Reading a nanobody interface on the toxin RelE

The surface this nanobody covers on RelE, an addiction module toxin from Bacteroidota, runs along the N-terminal strand and the helix after it, taking in parts of a nearby strand and two other helices. It mixes acidic side chains, hydrophobic patches and exposed backbone. Every structure and outcome here is a prediction, and none rests on a binding measurement.

Target: MKKQIEVALTDEADEFVEHLPPAVRKKIATAFEKTQAGHHGDWFKKLSSTEDLWEFRIDGPNHTYRLFAFWDSRGETETLVVCTHGLDKKTQKTPKADIAKAERIRRAYFS

Starting nanobody: EVQLVESGGGLVQAGGSLRLSCAASGFTFSNRRMTWYRQAPGKEREWVAAIFFSGRTEYADSVKGRFTISRDNSKNTVYLQMNSLKPEDTAVYYCNVPIIRSDGPIRDYWGQGTQVTVSS

Predicted complex (target, then binder):
């Protein structure tokens, strides 16, 4: 049986998304829907410097918005993509501090 | 404090309708998947329907076409419209939200439940 993919957010990721401009929130919702439908593309990619982290990348007019995430495949009927926190950044590089933060959140999640 | 309070249950004849409500507080409602479960006497708790923050809905096969889950983010409330009710729909209906905090594992929160009784 094919598992459903669901995107879920931590409290920090929620707060980040809730404070974004409406147009950006709509783009994020679209990216989540495509990911939940099993589609692959540039909006959601594994971070090559990490074993377990992924990121959503949503482009705005002057900013790149990122949501860091990891997979939780333990469920019988669904697999979760858990968003740890977000970043509003003008640059393309992912800061080491945000990778470390996402890893800490992931470890707490699985503890 | 996360709180979920179900209402709208009652006694109804087979073929009838009920609308359940679940009022939520203590978390950011609009970005959460909300789910209805039910538990009949002597049976395991059973998944019924879910609504995702995107508005997408899913249903158990036993209720497809008869039940509709919806949400009103302005009232922090999720609904279950139950039509064409059958005696086998008799159960306590529970609202559920999974909450993930950045400092811990995912945790499920449940309401107290609301009784639905469908007589033949």
């Amino acid at each position: 049986m094919k598992k459903q993919i669901e995107v879920a957010l931590t409290d920090e990721a929620d707060e980040f998304v809730e404070h974004l401009p409406p147009a950006v929130r709509k783009k994020i919702a679209t990216a989540f829907e495509k990911t939940q439908a099993g589609h692959h593309g540039d909006w959601f990619k594994k971070l090559s410097s990490t074993e377990d982290l992924w990121e959503f990348r949503i482009d705005g007019p002057n900013h790149t918005y990122r949501l860091f995430a990891f997979w939780d495949s333990r469920g019988e009927t669904e697999t979760l993509v858990v968003c740890t926190h977000g970043l509003d950044k003008k640059t393309q590089k992912t800061p080491k501090a945000d990778i470390a933060k996402a890893e800490r959140i992931r470890r707490a999640y699985f503890s | 404090e996360v709180q979920l309070v179900e209402s709208g249950g009652g006694l109804v004849q087979a073929g009838g309708s009920l609308r359940l409500s679940c009022a939520a507080s203590g978390f950011t409602f609009s970005n959460r998947r909300m789910t209805w479960y039910r538990q009949a006497p002597g049976k395991e708790r059973e998944w019924v329907a879910a609504i995702f923050f995107s508005g997408r809905t899913e249903y158990a096969d036993s209720v497809k076409g008869r039940f509709t889950i919806s949400r009103d983010n302005s009232k922090n409330t999720v609904y279950l419209q139950m039509n064409s009710l059958k005696p086998e729909d008799t159960a306590v209906y529970y609202c559920n939200v999974p909450i993930i905090r950045s400092d811990g594992p995912i945790r499920d929160y449940w309401g107290q439940g609301t009784q639905v009784t469908v007589s033949s």

Numbering is sequential along each chain, without an antibody scheme. Substitutions are always in the nanobody, and each round is made on and compared with the working design, the best so far.

Round 1 makes I100V and S102D in CDR3. I100 lies against target T10, V82 and Y109 and shares a backbone hydrogen bond with target D11, while S102 bonds to D11 through its own backbone and rests on target I105. Computed binding goes down sharply. Valine reaches target L9 but loses V82, both bonds to D11 disappear, and the aspartate sits near target E12. Lost packing and charge repulsion could both contribute.

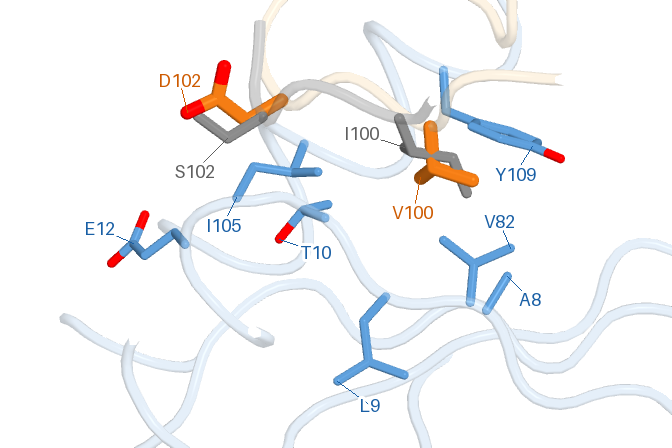
I100V and S102D near target T10, E12, V82 and Y109, with old side chains gray, new ones orange and target residues blue. Only one of the repeated predictions is pictured each time, with dashes for its possible hydrogen bonds; the text follows the consensus of the predictions, so the two can differ.

Round 2 combines I100F, at that same T10, V82 and Y109 patch, with I106L, where the isoleucine leans on target Y109. The pair is predicted to be very harmful. The model cannot place the nanobody reliably, so there are no new contacts to read. Both residues stay hydrophobic, which suggests that shape matters here.

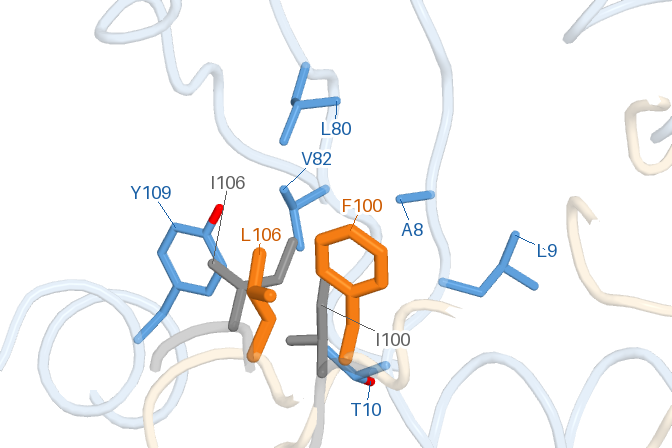
I100F and I106L beside target T10, L80, V82 and Y109.

Round 3 pairs I100F with S102V, changing both residues whose backbones hold target D11. By the model, this variant is far less likely to bind. Its position is uncertain; a large ring and a branched side chain may distort the loop, though their effects cannot be separated.

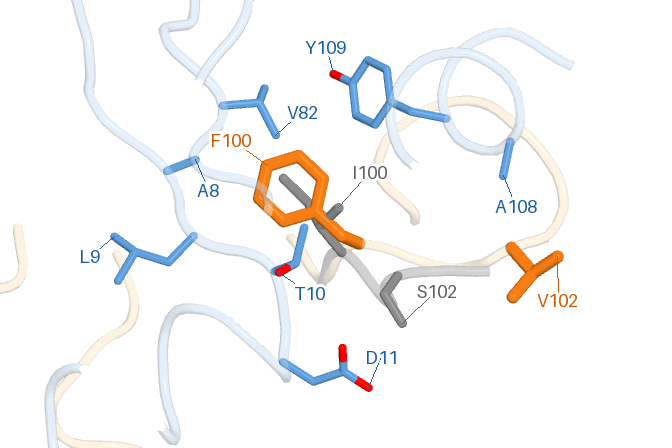
I100F and S102V laid onto the earlier design's pose, near target T10, D11 and Y109.

Round 4 puts amides at the same two positions along target T10 and D11, with I100Q and S102N. Computed binding goes down steeply, and no dependable complex emerges. Glutamine would bring a polar group into a largely nonpolar patch, which is one possible cost.

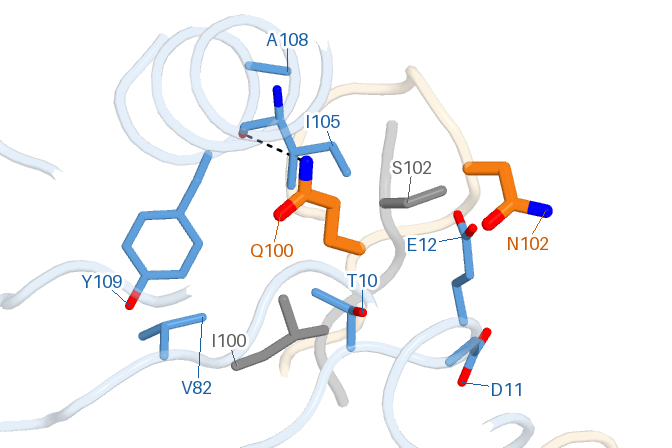
I100Q and S102N near target D11, E12, V82 and Y109.

Round 5 tries N31M and S102L. N31, in CDR1, touches and hydrogen-bonds to target D14, and S102 sits by target D11 and I105. The model predicts substantial harm and leaves the docking unresolved. Methionine cannot replace the asparagine's bond and leucine may crowd CDR3, but either could be responsible.

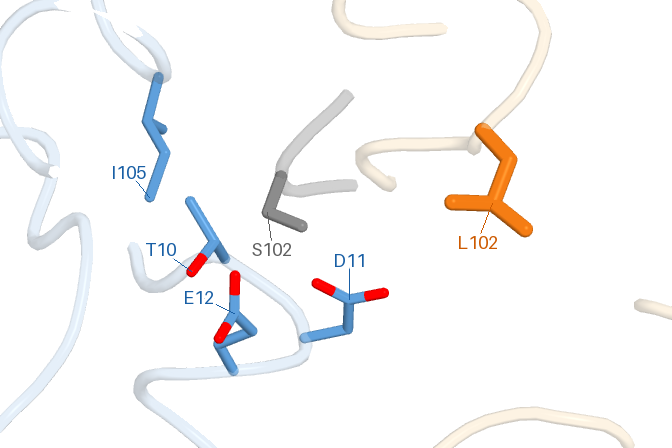
S102L laid onto the earlier design's pose, beside target D11, E12 and I105.

Round 6 makes R56M in CDR2 and D103E in CDR3. R56 only grazes target Q4, I5 and Q36, and D103 brushes target A108. The variant is less likely to bind, by the model. Methionine keeps a faint contact with Q36, and nanobody E58 gains a hydrogen bond to Q4, but E103 comes close to target D11. Dropping a positive charge and extending a negative one probably suits this acidic surface poorly.

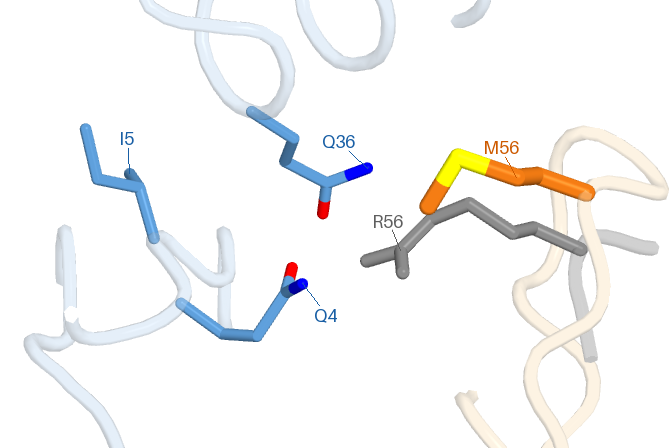
R56M beside target Q4, I5 and Q36.

Round 7 makes G104N alone, at a CDR3 glycine that skims target A108 and Y109. This is predicted to be very harmful, and the nanobody finds no settled placement. The loop may need a backbone conformation that favors glycine, or there may be no room for a side chain.

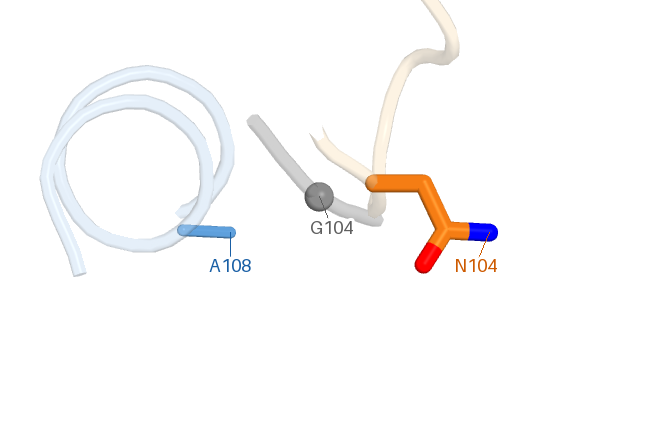
G104N next to target A108.

Round 8 brings N31I and R32S to CDR1. N31 hydrogen-bonds to target D14, while R32 forms a salt bridge with D14 and bonds to the backbone of target L9. Computed binding goes down. I31 settles against target L9 and V17, but S32 makes no lasting contact, and nanobody I106 leaves target Y109. The new packing apparently cannot repay the lost contacts.

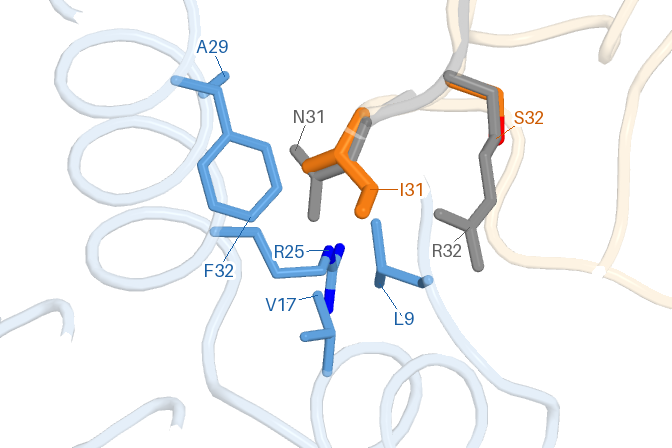
N31I and R32S, with the old binder laid onto the new pose, near target L9, V17 and F32.

Round 9 joins F52Y, at a CDR2 ring resting on target E6, to S102R beside target D11 and I105. The model finds this variant much less likely to bind and offers no trustworthy arrangement. Arginine might seem a match for the nearby acids, but its bulk could outweigh that; the tyrosine's share is unknown.

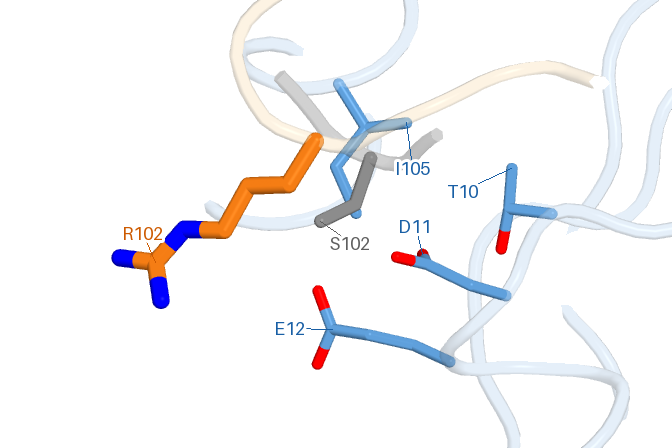
S102R laid onto the earlier design's pose, near target D11, E12 and I105.

Round 10 makes S30Y, where the CDR1 serine just reaches target E18. The substitution is predicted to be harmful. Tyrosine makes fuller contact with E18, so the contacts alone do not explain the loss, although covering a carboxylate can cost it favorable hydration.

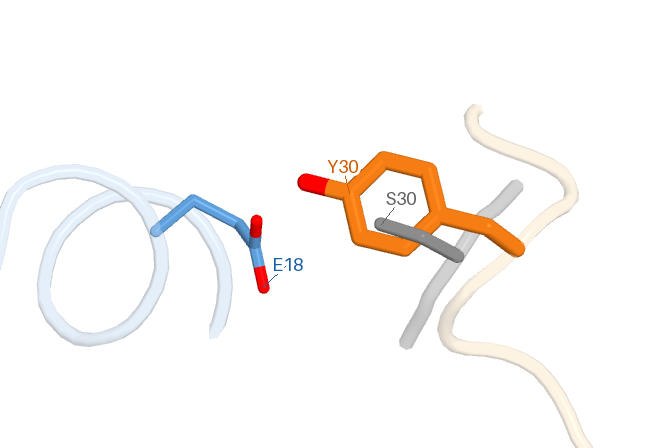
S30Y beside target E18.

Round 11 tests I100L alone against target T10, V82 and Y109. Computed binding goes down a long way, and the placement becomes unreliable. Leucine has isoleucine's volume but branches one carbon farther out. Since every other replacement here also fared badly, albeit in pairs, the site probably depends on isoleucine's particular length and branching.

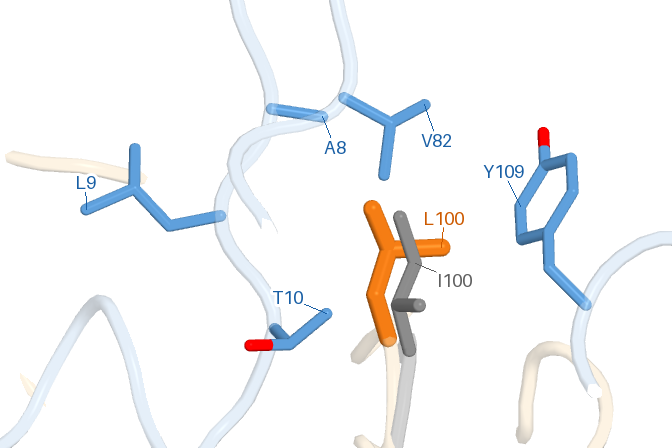
I100L among target L9, T10, V82 and Y109.

Round 12 makes S102G, removing the side chain that rests on target I105. The predicted harm is large, with no well-defined complex. Glycine could still form the backbone bond to target D11, and it cannot be too bulky. A reading that fits all the replacements is that serine is small enough to fit yet keeps the loop in shape.

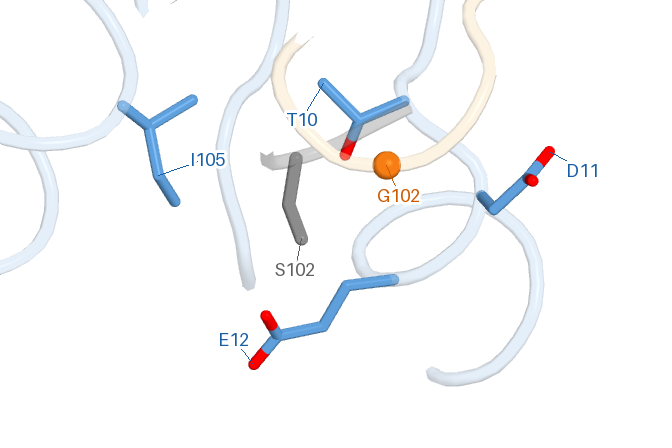
S102G near target D11, E12 and I105.

Round 13 makes G104W, at the light contact with target A108 and Y109. Binding is far less likely, by the model, and the docking is again uncertain. Polar asparagine and aromatic tryptophan give the same result, pointing to limited space or backbone geometry.

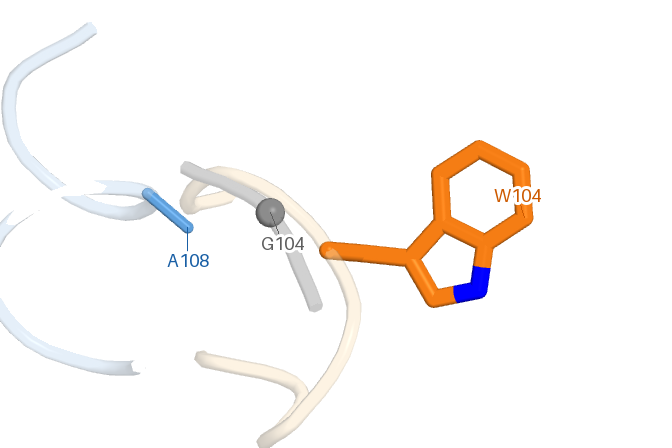
G104W next to target A108.

Round 14 combines F53L in CDR2 with P105K in CDR3. F53 lies against target F32, and P105 lightly meets target A108, Y109 and S111. Computed binding goes up, and this becomes the working design. L53 only brushes target V7, L9 and Q36, and K105 holds no persistent contact. Around them, nanobody S54 gains a hydrogen bond and R56 a salt bridge to target E6, and F52 reaches target E78, while R33 lets go of E6 and I100 of target V82. The benefit may come from CDR2 reseating, but neither substitution can be credited alone.

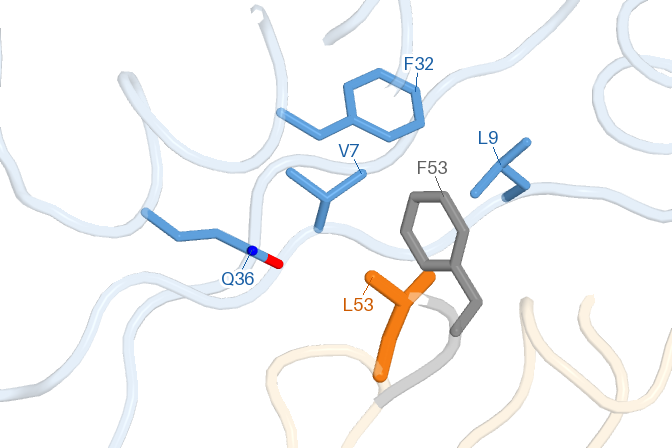
F53L among target V7, L9, F32 and Q36.

Round 15 makes L53M, at the leucine's loose contact with target V7, L9 and Q36. It is predicted to be helpful and is carried forward. Methionine fits against target V7, L9 and F32, although nanobody T28 loses its packing against target D14. A flexible, unbranched chain probably follows this hydrophobic patch better than leucine does.

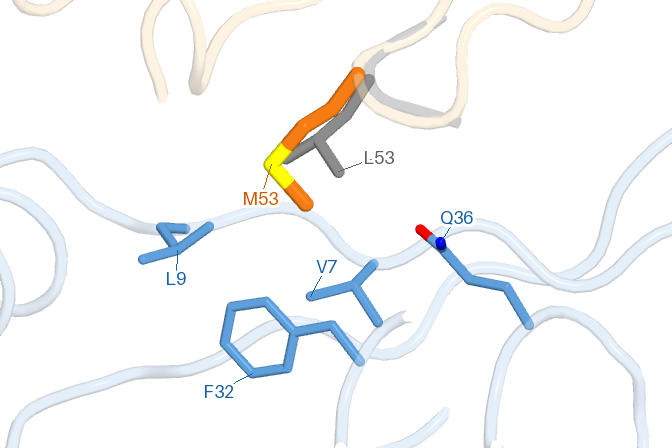
L53M among target V7, L9, F32 and Q36.

Round 16 tries G104L and I106F. G104 now skims target I105, A108 and Y109, and I106 still leans on Y109. Computed binding goes down heavily, leaving no credible placement. This agrees with the earlier losses on replacing the glycine, so it says little about phenylalanine.

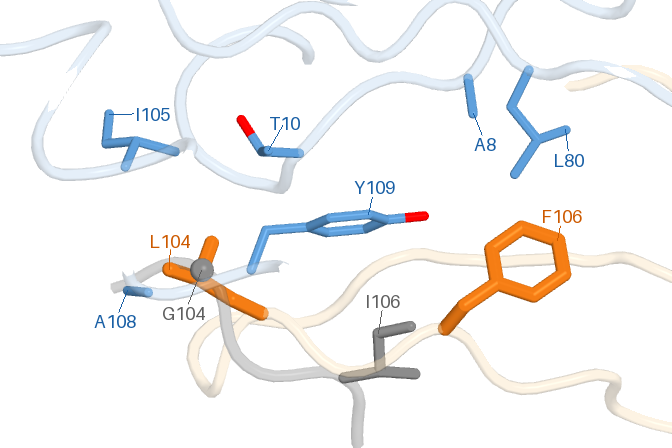
G104L and I106F near target L80, I105, A108 and Y109.

Round 17 makes N31I and F52K. N31 at this stage hydrogen-bonds to target D14 and E18, and F52 rests on target E6 and E78. By the model the variant is more likely to bind, and it becomes the working design. I31 nestles against target L9 and D14, and K52 stays along E6 while forming a salt bridge with E78. Nanobody R56 adds hydrogen bonds to target Q4 and the I5 backbone, and T28 shifts from E18 back to D14. R32 loses its D14 salt bridge and M53 its L9 contact. Lysine plausibly suits the acidic pair, though the two substitutions share the credit. N31I also appeared in round 8, which hints that R32S was the liability there.

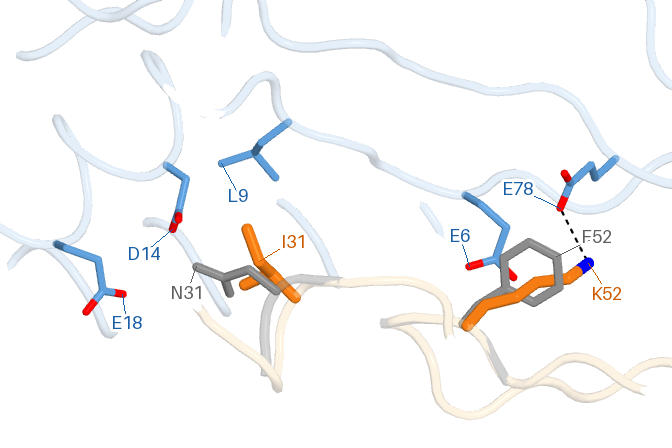
N31I and F52K near target E6, L9, D14, E18 and E78.

That design is the best of the run. It carries N31I, F52K, F53M and P105K, has a confidently modelled interface, and is predicted to bind far better than the starting nanobody.

Final nanobody: EVQLVESGGGLVQAGGSLRLSCAASGFTFSIRRMTWYRQAPGKEREWVAAIKMSGRTEYADSVKGRFTISRDNSKNTVYLQMNSLKPEDTAVYYCNVPIIRSDGKIRDYWGQGTQVTVSS

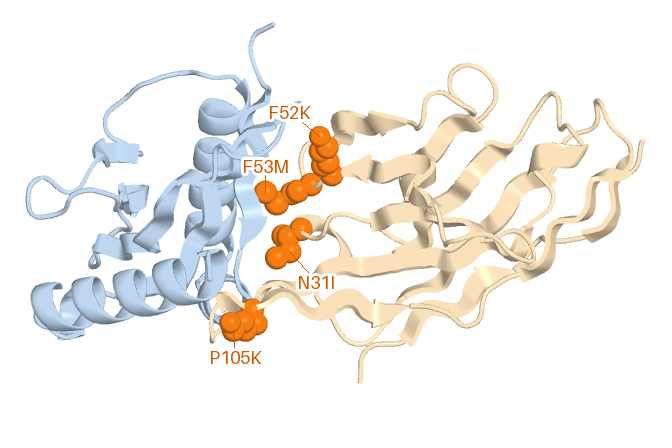
The whole final complex, with the target pale blue, the nanobody pale orange and side chains that differ from the start as orange spheres.

The predictions favor keeping the core of CDR3 as it is: isoleucine at 100 against target T10 and Y109, serine at 102, and glycine at 104. The backbones of I100 and S102 hold target D11, with R101 adding a salt bridge, and even conservative changes at 100 or 102 are best avoided. I106 covers target Y109 and K105 ends up hydrogen-bonded to target S111, though neither position was tested alone.

Facing target E6 and E78, the model favors positive and polar side chains, supplied by nanobody R33, K52, S54 and R56. Position 53 does best with flexible, hydrophobic methionine against target V7. In CDR1, isoleucine at 31 can cover target L9 while R32 bonds to that residue's backbone and T28 to target D14. The predictions argue against acidic side chains reaching toward target D11 and E12, and against a bulky ring at 30 pressed onto target E18.